The site before us, on a nucleotidyltransferase domain-containing protein from a Bacteroidales bacterium, poses a mixed chemical problem. Its helices expose aromatic and aliphatic side chains among charged ones, so a binder has to cover nonpolar surface without stranding polar groups away from water.

Here is the target: MNIAIQNLASDLKSRFPEICFAFLFGSSQDGEVREGADIDLAVWLEDPSKRAELIPRIIGVVEAVVPRISCDLTLLNDAGEQLAFEALTGRELFIRDEAMDHYAAWYSLTCREYEDTIAWMKKQLLYRGYEVQWDH

And here is our starting nanobody: QVQLQESGGGLVQPGGSLRLSCAASGFAIGDALMRWYRQAPGEEREFVAFIFFGSDRTNYADSVKGRFTISRDNGKNTLYLQMNSLKPEDTAVYFCVALRRDGSYSWGQGTQVTVSS

The two are predicted to dock like this:
């Protein structure tokens, strides 16, 4: 099934001023989602201490907009670098103008941590005698 | 000094095509996440497309997917947006944006695209 990404982005942006920026990633980022699959949504919250209240509400809105699909929500405020990098290169839903500095800082940290991890993994594989090709 | 200068905007009829350019200086565009945004009068700024540095991975807003193509020429240090099958709702000021790996970012001044009969 195809999801209306623009409608989802508009609904999330209007209903949750607490979300600074949001992405779709994984297999759902192109808007083609199989029935019974997950939608991988990543959000950055202005105040992550409110996560217990906000996470269920965000998931509820997504699942109401995209019926018969479950929402797998990632909180970017504390995600690991591999998952953060997938979101970073995924489908942008929105970045609020006032959150651009937060987004840029997150982007910079994520890129550095991801590149460090890839360099470490290549070193471990070369130590074991493997030769690998990596993509960013 | 980092600079971004857009060009290629103008007046075009519905169904027409334009190619926008964004010439960059002060950094290598191959090392940055390069983006296009647009803003119509009275509207919020809207994401159009990006091209990622490493794998040249691209992404597009739904409203332009299949009609617009983002690309770059690292030798000319220039970002492009090929816009085909233009519609009146594509009328906007188009901005290029460079987000560098250190978290610094820059906006161009914008180029006007007007799609009208």
């Amino acid at each position: 099934m195809n999801i209306a990404i623009q409608n989802l982005a508009s609904d999330l942006k209007s209903r949750f001023p607490e979300i600074c920026f949001a992405f779709l990633f994984g297999s759902s980022q192109d808007g083609e989602v199989r029935e019974g699959a997950d939608i991988d949504l990543a959000v950055w919250l202005e105040d992550p201490s409110k996560r217990a209240e906000l996470i269920p509400r965000i998931i509820g809105v997504v699942e109401a907009v995209v019926p018969r699909i479950s929402c797998d929500l990632t909180l970017l405020n504390d995600a690991g670098e591999q998952l953060a990098f997938e979101a970073l290169t995924g489908r942008e839903l929105f970045i609020r103008d006032e959150a651009m500095d937060h987004y840029a800082a997150w982007y910079s940290l994520t890129c550095r941590e991801y590149e460090d991890t890839i360099a470490w993994m290549k070193k471990q594989l070369l130590y074991r005698g493997y030769e690998v090709q990596w993509d960013h | 000094q980092v600079q971004l200068q857009e060009s290629g905007g103008g007046l075009v009829q519905p169904g027409g095509s334009l190619r926008l350019s964004c010439a960059a200086s002060g950094f290598a565009i191959g090392d940055a996440l390069m983006r296009w945004y647009r803003q119509a009068p009275g509207e919020e700024r809207e994401f159009v497309a990006f091209i990622f540095f490493g794998s040249d991975r691209t992404n597009y807003a739904d409203s332009v997917k299949g009609r617009f193509t983002i690309s770059r020429d690292n030798g000319k240090n220039t970002l492009y947006l090929q816009m085909n099958s233009l519609k009146p709702e594509d009328t906007a000021v188009y901005f290029c944006v460079a987000l560098r790996r250190d978290g610094s970012y820059s906006w161009g001044q914008g180029t006007q695209v007007t799609v009208s009969s």

All the structures and outcomes I describe are computed, and none has been confirmed by experiment. Numbering runs sequentially along each chain and follows no antibody scheme. Substitutions are always in the nanobody, and the partners they touch are always in the target. Each mutant is compared with the reference, the best design so far.

We begin with F52L in CDR2, where phenylalanine rests against the target's Phe85, Leu88 and Thr89. Predicted affinity is far lower. No reliable binding pose emerges, so we can only suspect that leucine fills this patch less well than a flat ring.

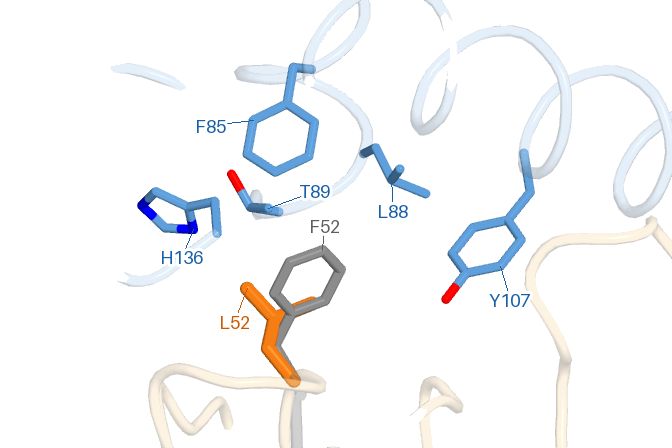
F52L near target Phe85, Leu88 and Thr89, with the old side chain gray, the new one orange and target residues blue. Dashes in these pictures mark polar contacts in a single prediction; only those that persist from model to model count as bonds in the text.

In CDR3, L99M replaces a leucine that lies against Tyr103, Ala104 and Tyr107, its backbone hydrogen-bonded to Tyr107. Predicted affinity is higher, and this becomes the reference. Methionine keeps the same partners, and its unbranched chain may settle more easily along the helix.

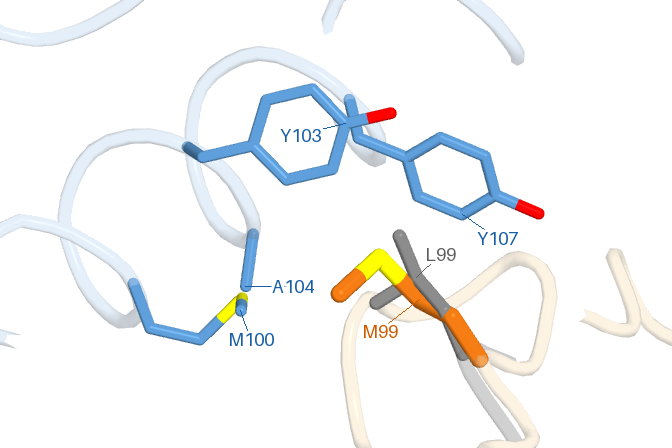
L99M beside target Tyr103, Ala104 and Tyr107.

Y105F removes the hydroxyl from a CDR3 tyrosine that touches Met100 and Ala104 and hydrogen-bonds to Asp101. The mutant has much lower predicted affinity. It gives no trustworthy pose, so the contacts cannot tell us why.

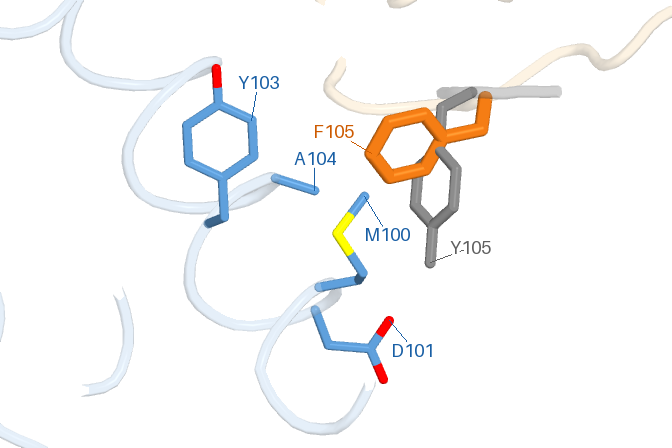
Y105F beside target Met100, Asp101 and Ala104.

In CDR1, R35K changes an arginine that forms a salt bridge with Glu92 and both touches and hydrogen-bonds to Tyr103. Predicted affinity comes out higher, and we carry the substitution forward. Lysine retains the salt bridge and hydrogen bond, while the binder's Phe52 now reaches Tyr107. Perhaps a smaller charged group lets the surfaces fit better.

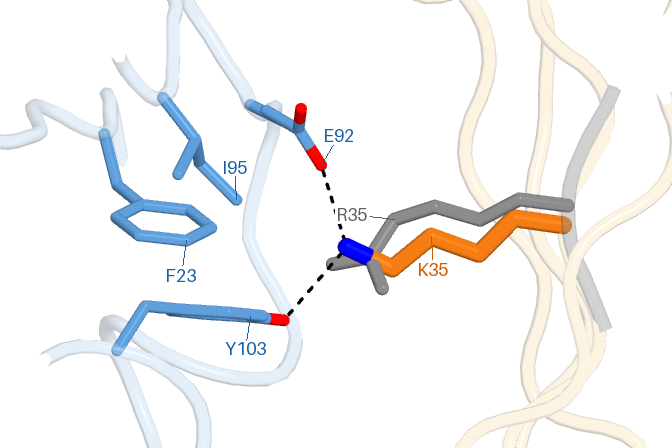
R35K with target Glu92 and Tyr103.

R57H alters a CDR2 arginine that leans on Thr89 and hydrogen-bonds to it. Predicted affinity is essentially unchanged, so the reference stands. Histidine also leans on Thr89 and bonds to its backbone, apparently an even trade.

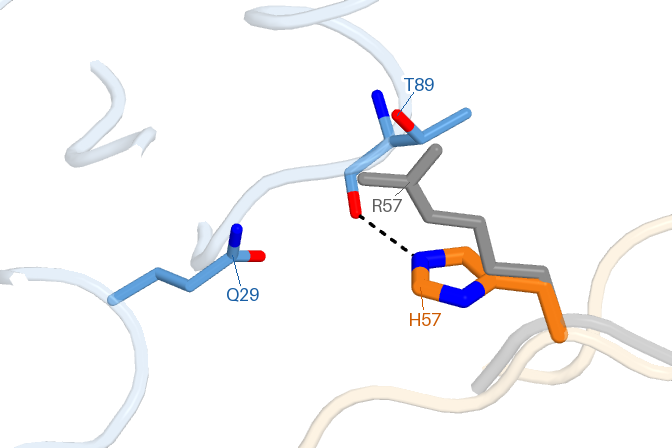
R57H with target Gln29 and Thr89.

Now consider L33A+F52Y+N59Q+R100L. The binder's Leu33, in CDR1, touches Tyr107, and its Phe52 covers Phe85, Leu88, Thr89 and Tyr107. Its Asn59, in CDR2, bonds to Gln29 and the backbone of Thr89 and Gly90, while its Arg100, in CDR3, only grazes Tyr107. Predicted affinity is higher, giving us a new reference.

Ala33 still touches Tyr107 and adds a backbone hydrogen bond to it. Tyr52 trades Tyr107 for Cys111, Gln59 gives up the bond to Gly90, and Leu100 stays peripheral. The binder's Gly103 also gains a backbone bond to Ser108. A smaller residue at 33 may let the backbone approach, but we cannot credit any one substitution.

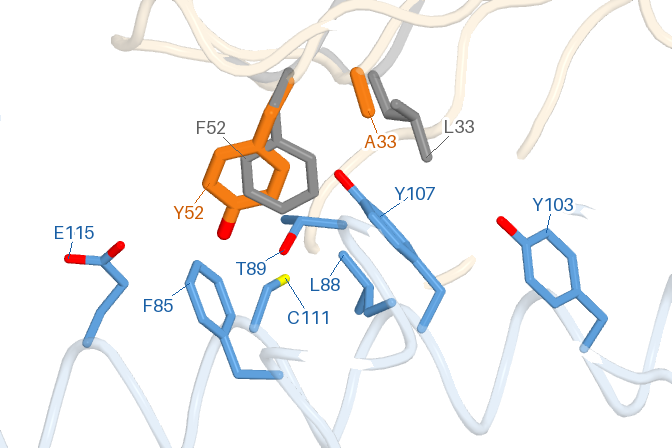
F52Y and L33A among target Phe85, Leu88, Thr89, Tyr107 and Cys111.

Y105W enlarges the ring that sits on Met100 and Ala104 and bonds to Asp101. Here predicted affinity is far lower. Tryptophan touches Met100 and Tyr103 but leaves Ala104 and Asp101, and the binder's Ala33 loses its backbone bond. The bulkier ring plausibly unsettles its neighbours.

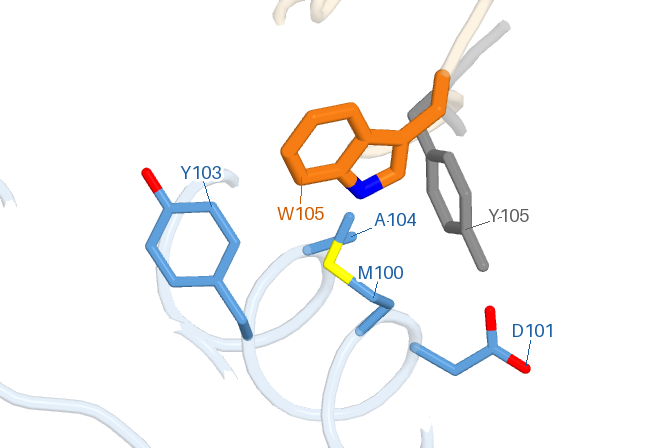
Y105W beside target Met100, Asp101, Tyr103 and Ala104.

With F53M, we replace a CDR2 phenylalanine that rests on Cys111. Predicted affinity is lower. Methionine turns to Tyr107, touching it and bonding through the backbone, while the binder's Ala33 loses its own bond there. The new contacts apparently fail to repay the lost ones.

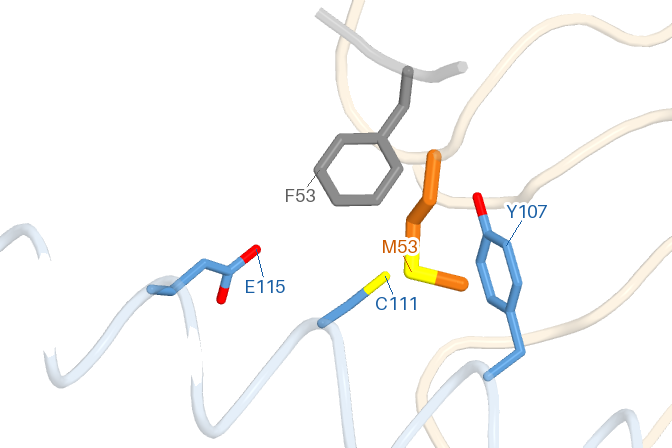
F53M near target Tyr107 and Cys111.

F53L puts leucine in place of that same ring on Cys111. The result is much lower predicted affinity. Leucine keeps Cys111 and engages Tyr107 as methionine does, and again the Ala33 bond disappears. Merely reaching Cys111 seems insufficient, and the ring's shape may matter.

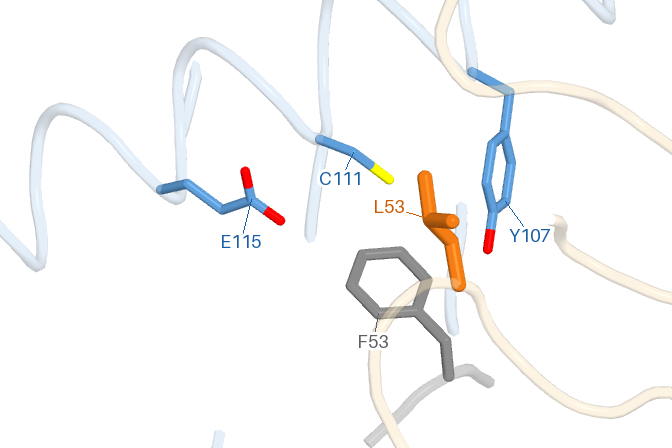
F53L near target Tyr107 and Cys111.

Nearby, S55G removes a CDR2 side chain that just brushes His136. Predicted affinity holds level, and we keep serine. Glycine makes no lasting contact, suggesting that little depends on this edge.

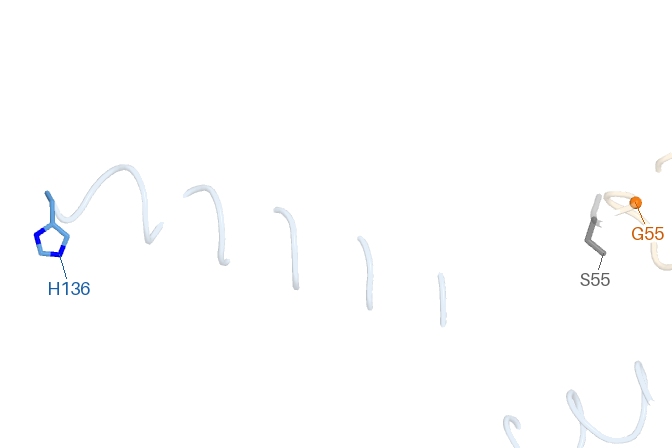
S55G beside target His136.

In A33L+F53I+G54T+R101L, the binder's Ala33 starts on Tyr107, Phe53 on Cys111 and Gly54 without a steady partner, while its Arg101 bonds through the backbone to Ser108 and Arg112. Together they give far lower predicted affinity. Leu33 lacks the backbone bond, Ile53 only skims Tyr107, and Thr54 hardly reaches His136. Leu101 preserves its backbone bonds, so suspicion falls on positions 33 and 53, though neither is isolated.

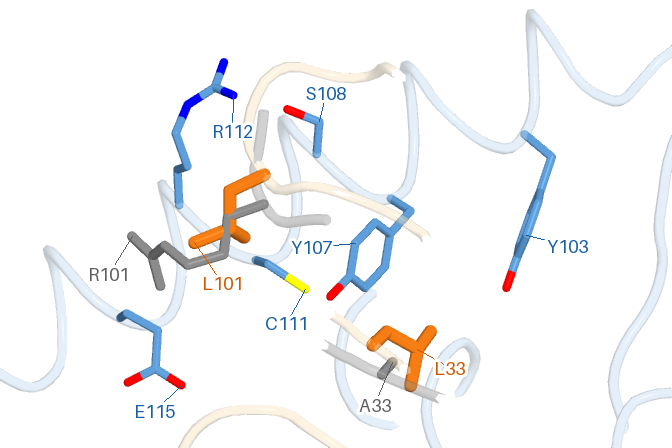
R101L and A33L with target Tyr107, Ser108 and Arg112.

F53L+M99I+R101E+G103M changes the ring on Cys111 and part of CDR3. There, the binder's Met99 spans Met100, Tyr103, Ala104 and Tyr107, its Arg101 backbone bonds to Ser108 and Arg112, and its Gly103 backbone bonds to Ser108. Predicted affinity is much lower.

Leu53 makes only glancing contact, Ile99 loses Met100 and the backbone bond to Tyr107, and Glu101 loses Ser108. Met103 lies against Ala105, Ser108 and Leu109 without glycine's bond. Since F53L is very costly alone, we cannot assign blame to its companions.

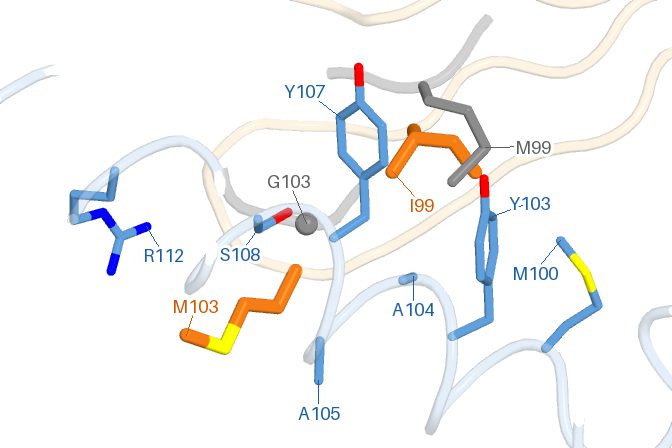
M99I and G103M along target Met100, Ala104, Tyr107 and Ser108.

D102E lengthens a CDR3 aspartate that scarcely meets Ser108. Predicted affinity is about the same, and the reference stays. Glutamate is just as marginal, which fits a side chain contributing little.

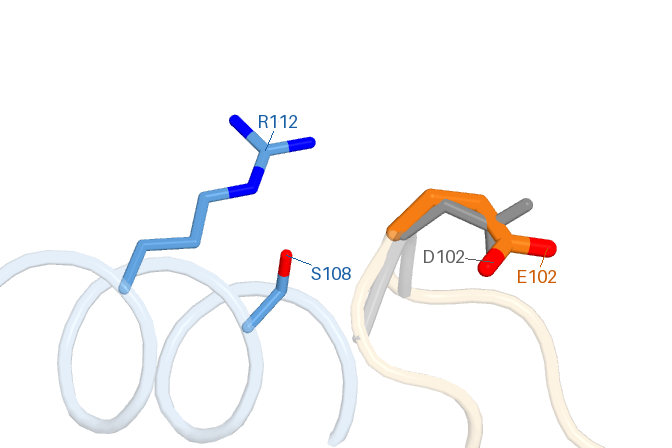
D102E near target Ser108 and Arg112.

We return to Y105F on the present reference, where tyrosine still touches Met100 and Ala104 and bonds to Asp101. This time predicted affinity hardly moves, and tyrosine is retained. Phenylalanine loses the bond but contacts Met100, Tyr103, Ala104 and Tyr107, which may compensate. Notice that the same substitution can behave differently once its surroundings change.

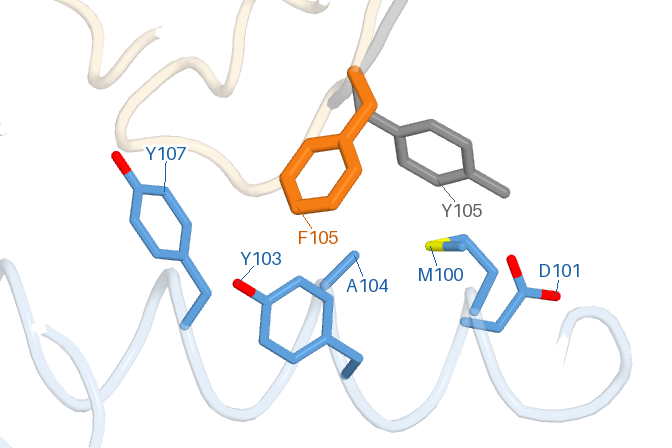
Y105F among target Met100, Asp101, Tyr103, Ala104 and Tyr107.

Take Y52W+M99G+L100R+G103M. The binder's Tyr52 covers Phe85, Leu88, Thr89 and Cys111, and its Met99 lies along the helix from Met100 to Tyr107. Its Leu100 grazes Tyr107, and its Gly103 bonds to Ser108. Predicted affinity ends up far lower, with no dependable pose to inspect. Crowding at 52 or an empty space at 99 could be responsible, but these remain guesses.

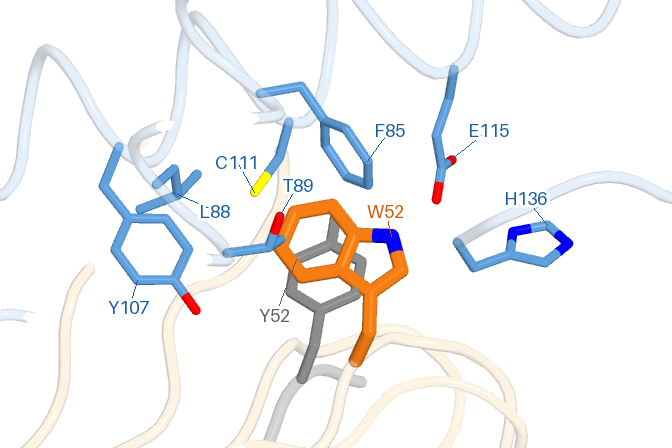
Y52W near target Phe85, Leu88, Thr89 and Cys111.

R57V replaces an arginine that now forms a salt bridge with Glu86, besides touching and bonding to Thr89. We see no appreciable change in predicted affinity, so arginine stays. Valine keeps only the packing against Thr89, suggesting that the polar contacts add little. The binder's Ala33 bond also vanishes, so losing that bond alone probably cannot explain the earlier declines.

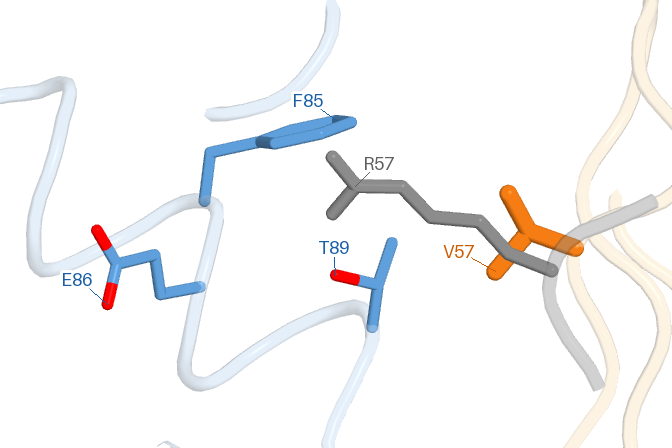
R57V beside target Glu86 and Thr89.

The best design overall carries L33A+R35K+F52Y+N59Q+L99M+R100L. Its predicted affinity is far higher than that of the starting nanobody, and its interface is modelled with confidence.

Here is its sequence: QVQLQESGGGLVQPGGSLRLSCAASGFAIGDAAMKWYRQAPGEEREFVAFIYFGSDRTQYADSVKGRFTISRDNGKNTLYLQMNSLKPEDTAVYFCVAMLRDGSYSWGQGTQVTVSS

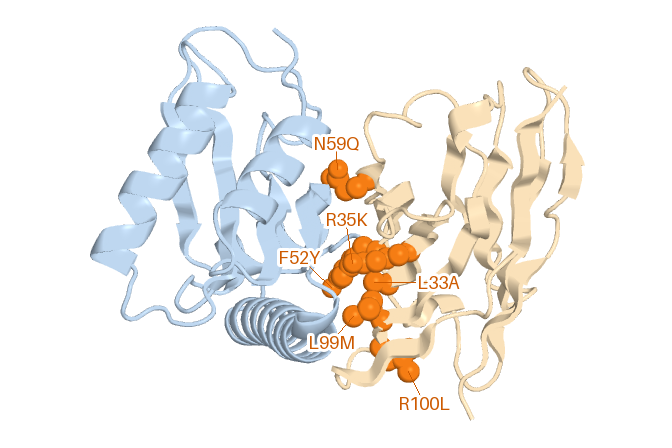
The final complex, with the target pale blue, the binder pale orange and side chains that differ from the start as orange spheres.

So what does this target want? The predictions favor aromatic rings in CDR2: tyrosine or phenylalanine at 52 over the target's Phe85, Leu88 and Thr89, and phenylalanine at 53 on Cys111. They favor flexible methionine at 99 along the helix bearing Tyr107, lysine at 35 facing Glu92, and tyrosine as the safest choice at 105. Alanine at 33, glutamine at 59 and leucine at 100 are supported only as a group with Tyr52. Framework salt bridges to the target's Lys13, Asp30 and Asp97 accompany these contacts, though their contribution is untested.

Binder positions 55, 57 and 102 tolerate the substitutions tried. What the predictions advise against is leucine at 52, an aliphatic chain at 53, and a ring as large as tryptophan at 105.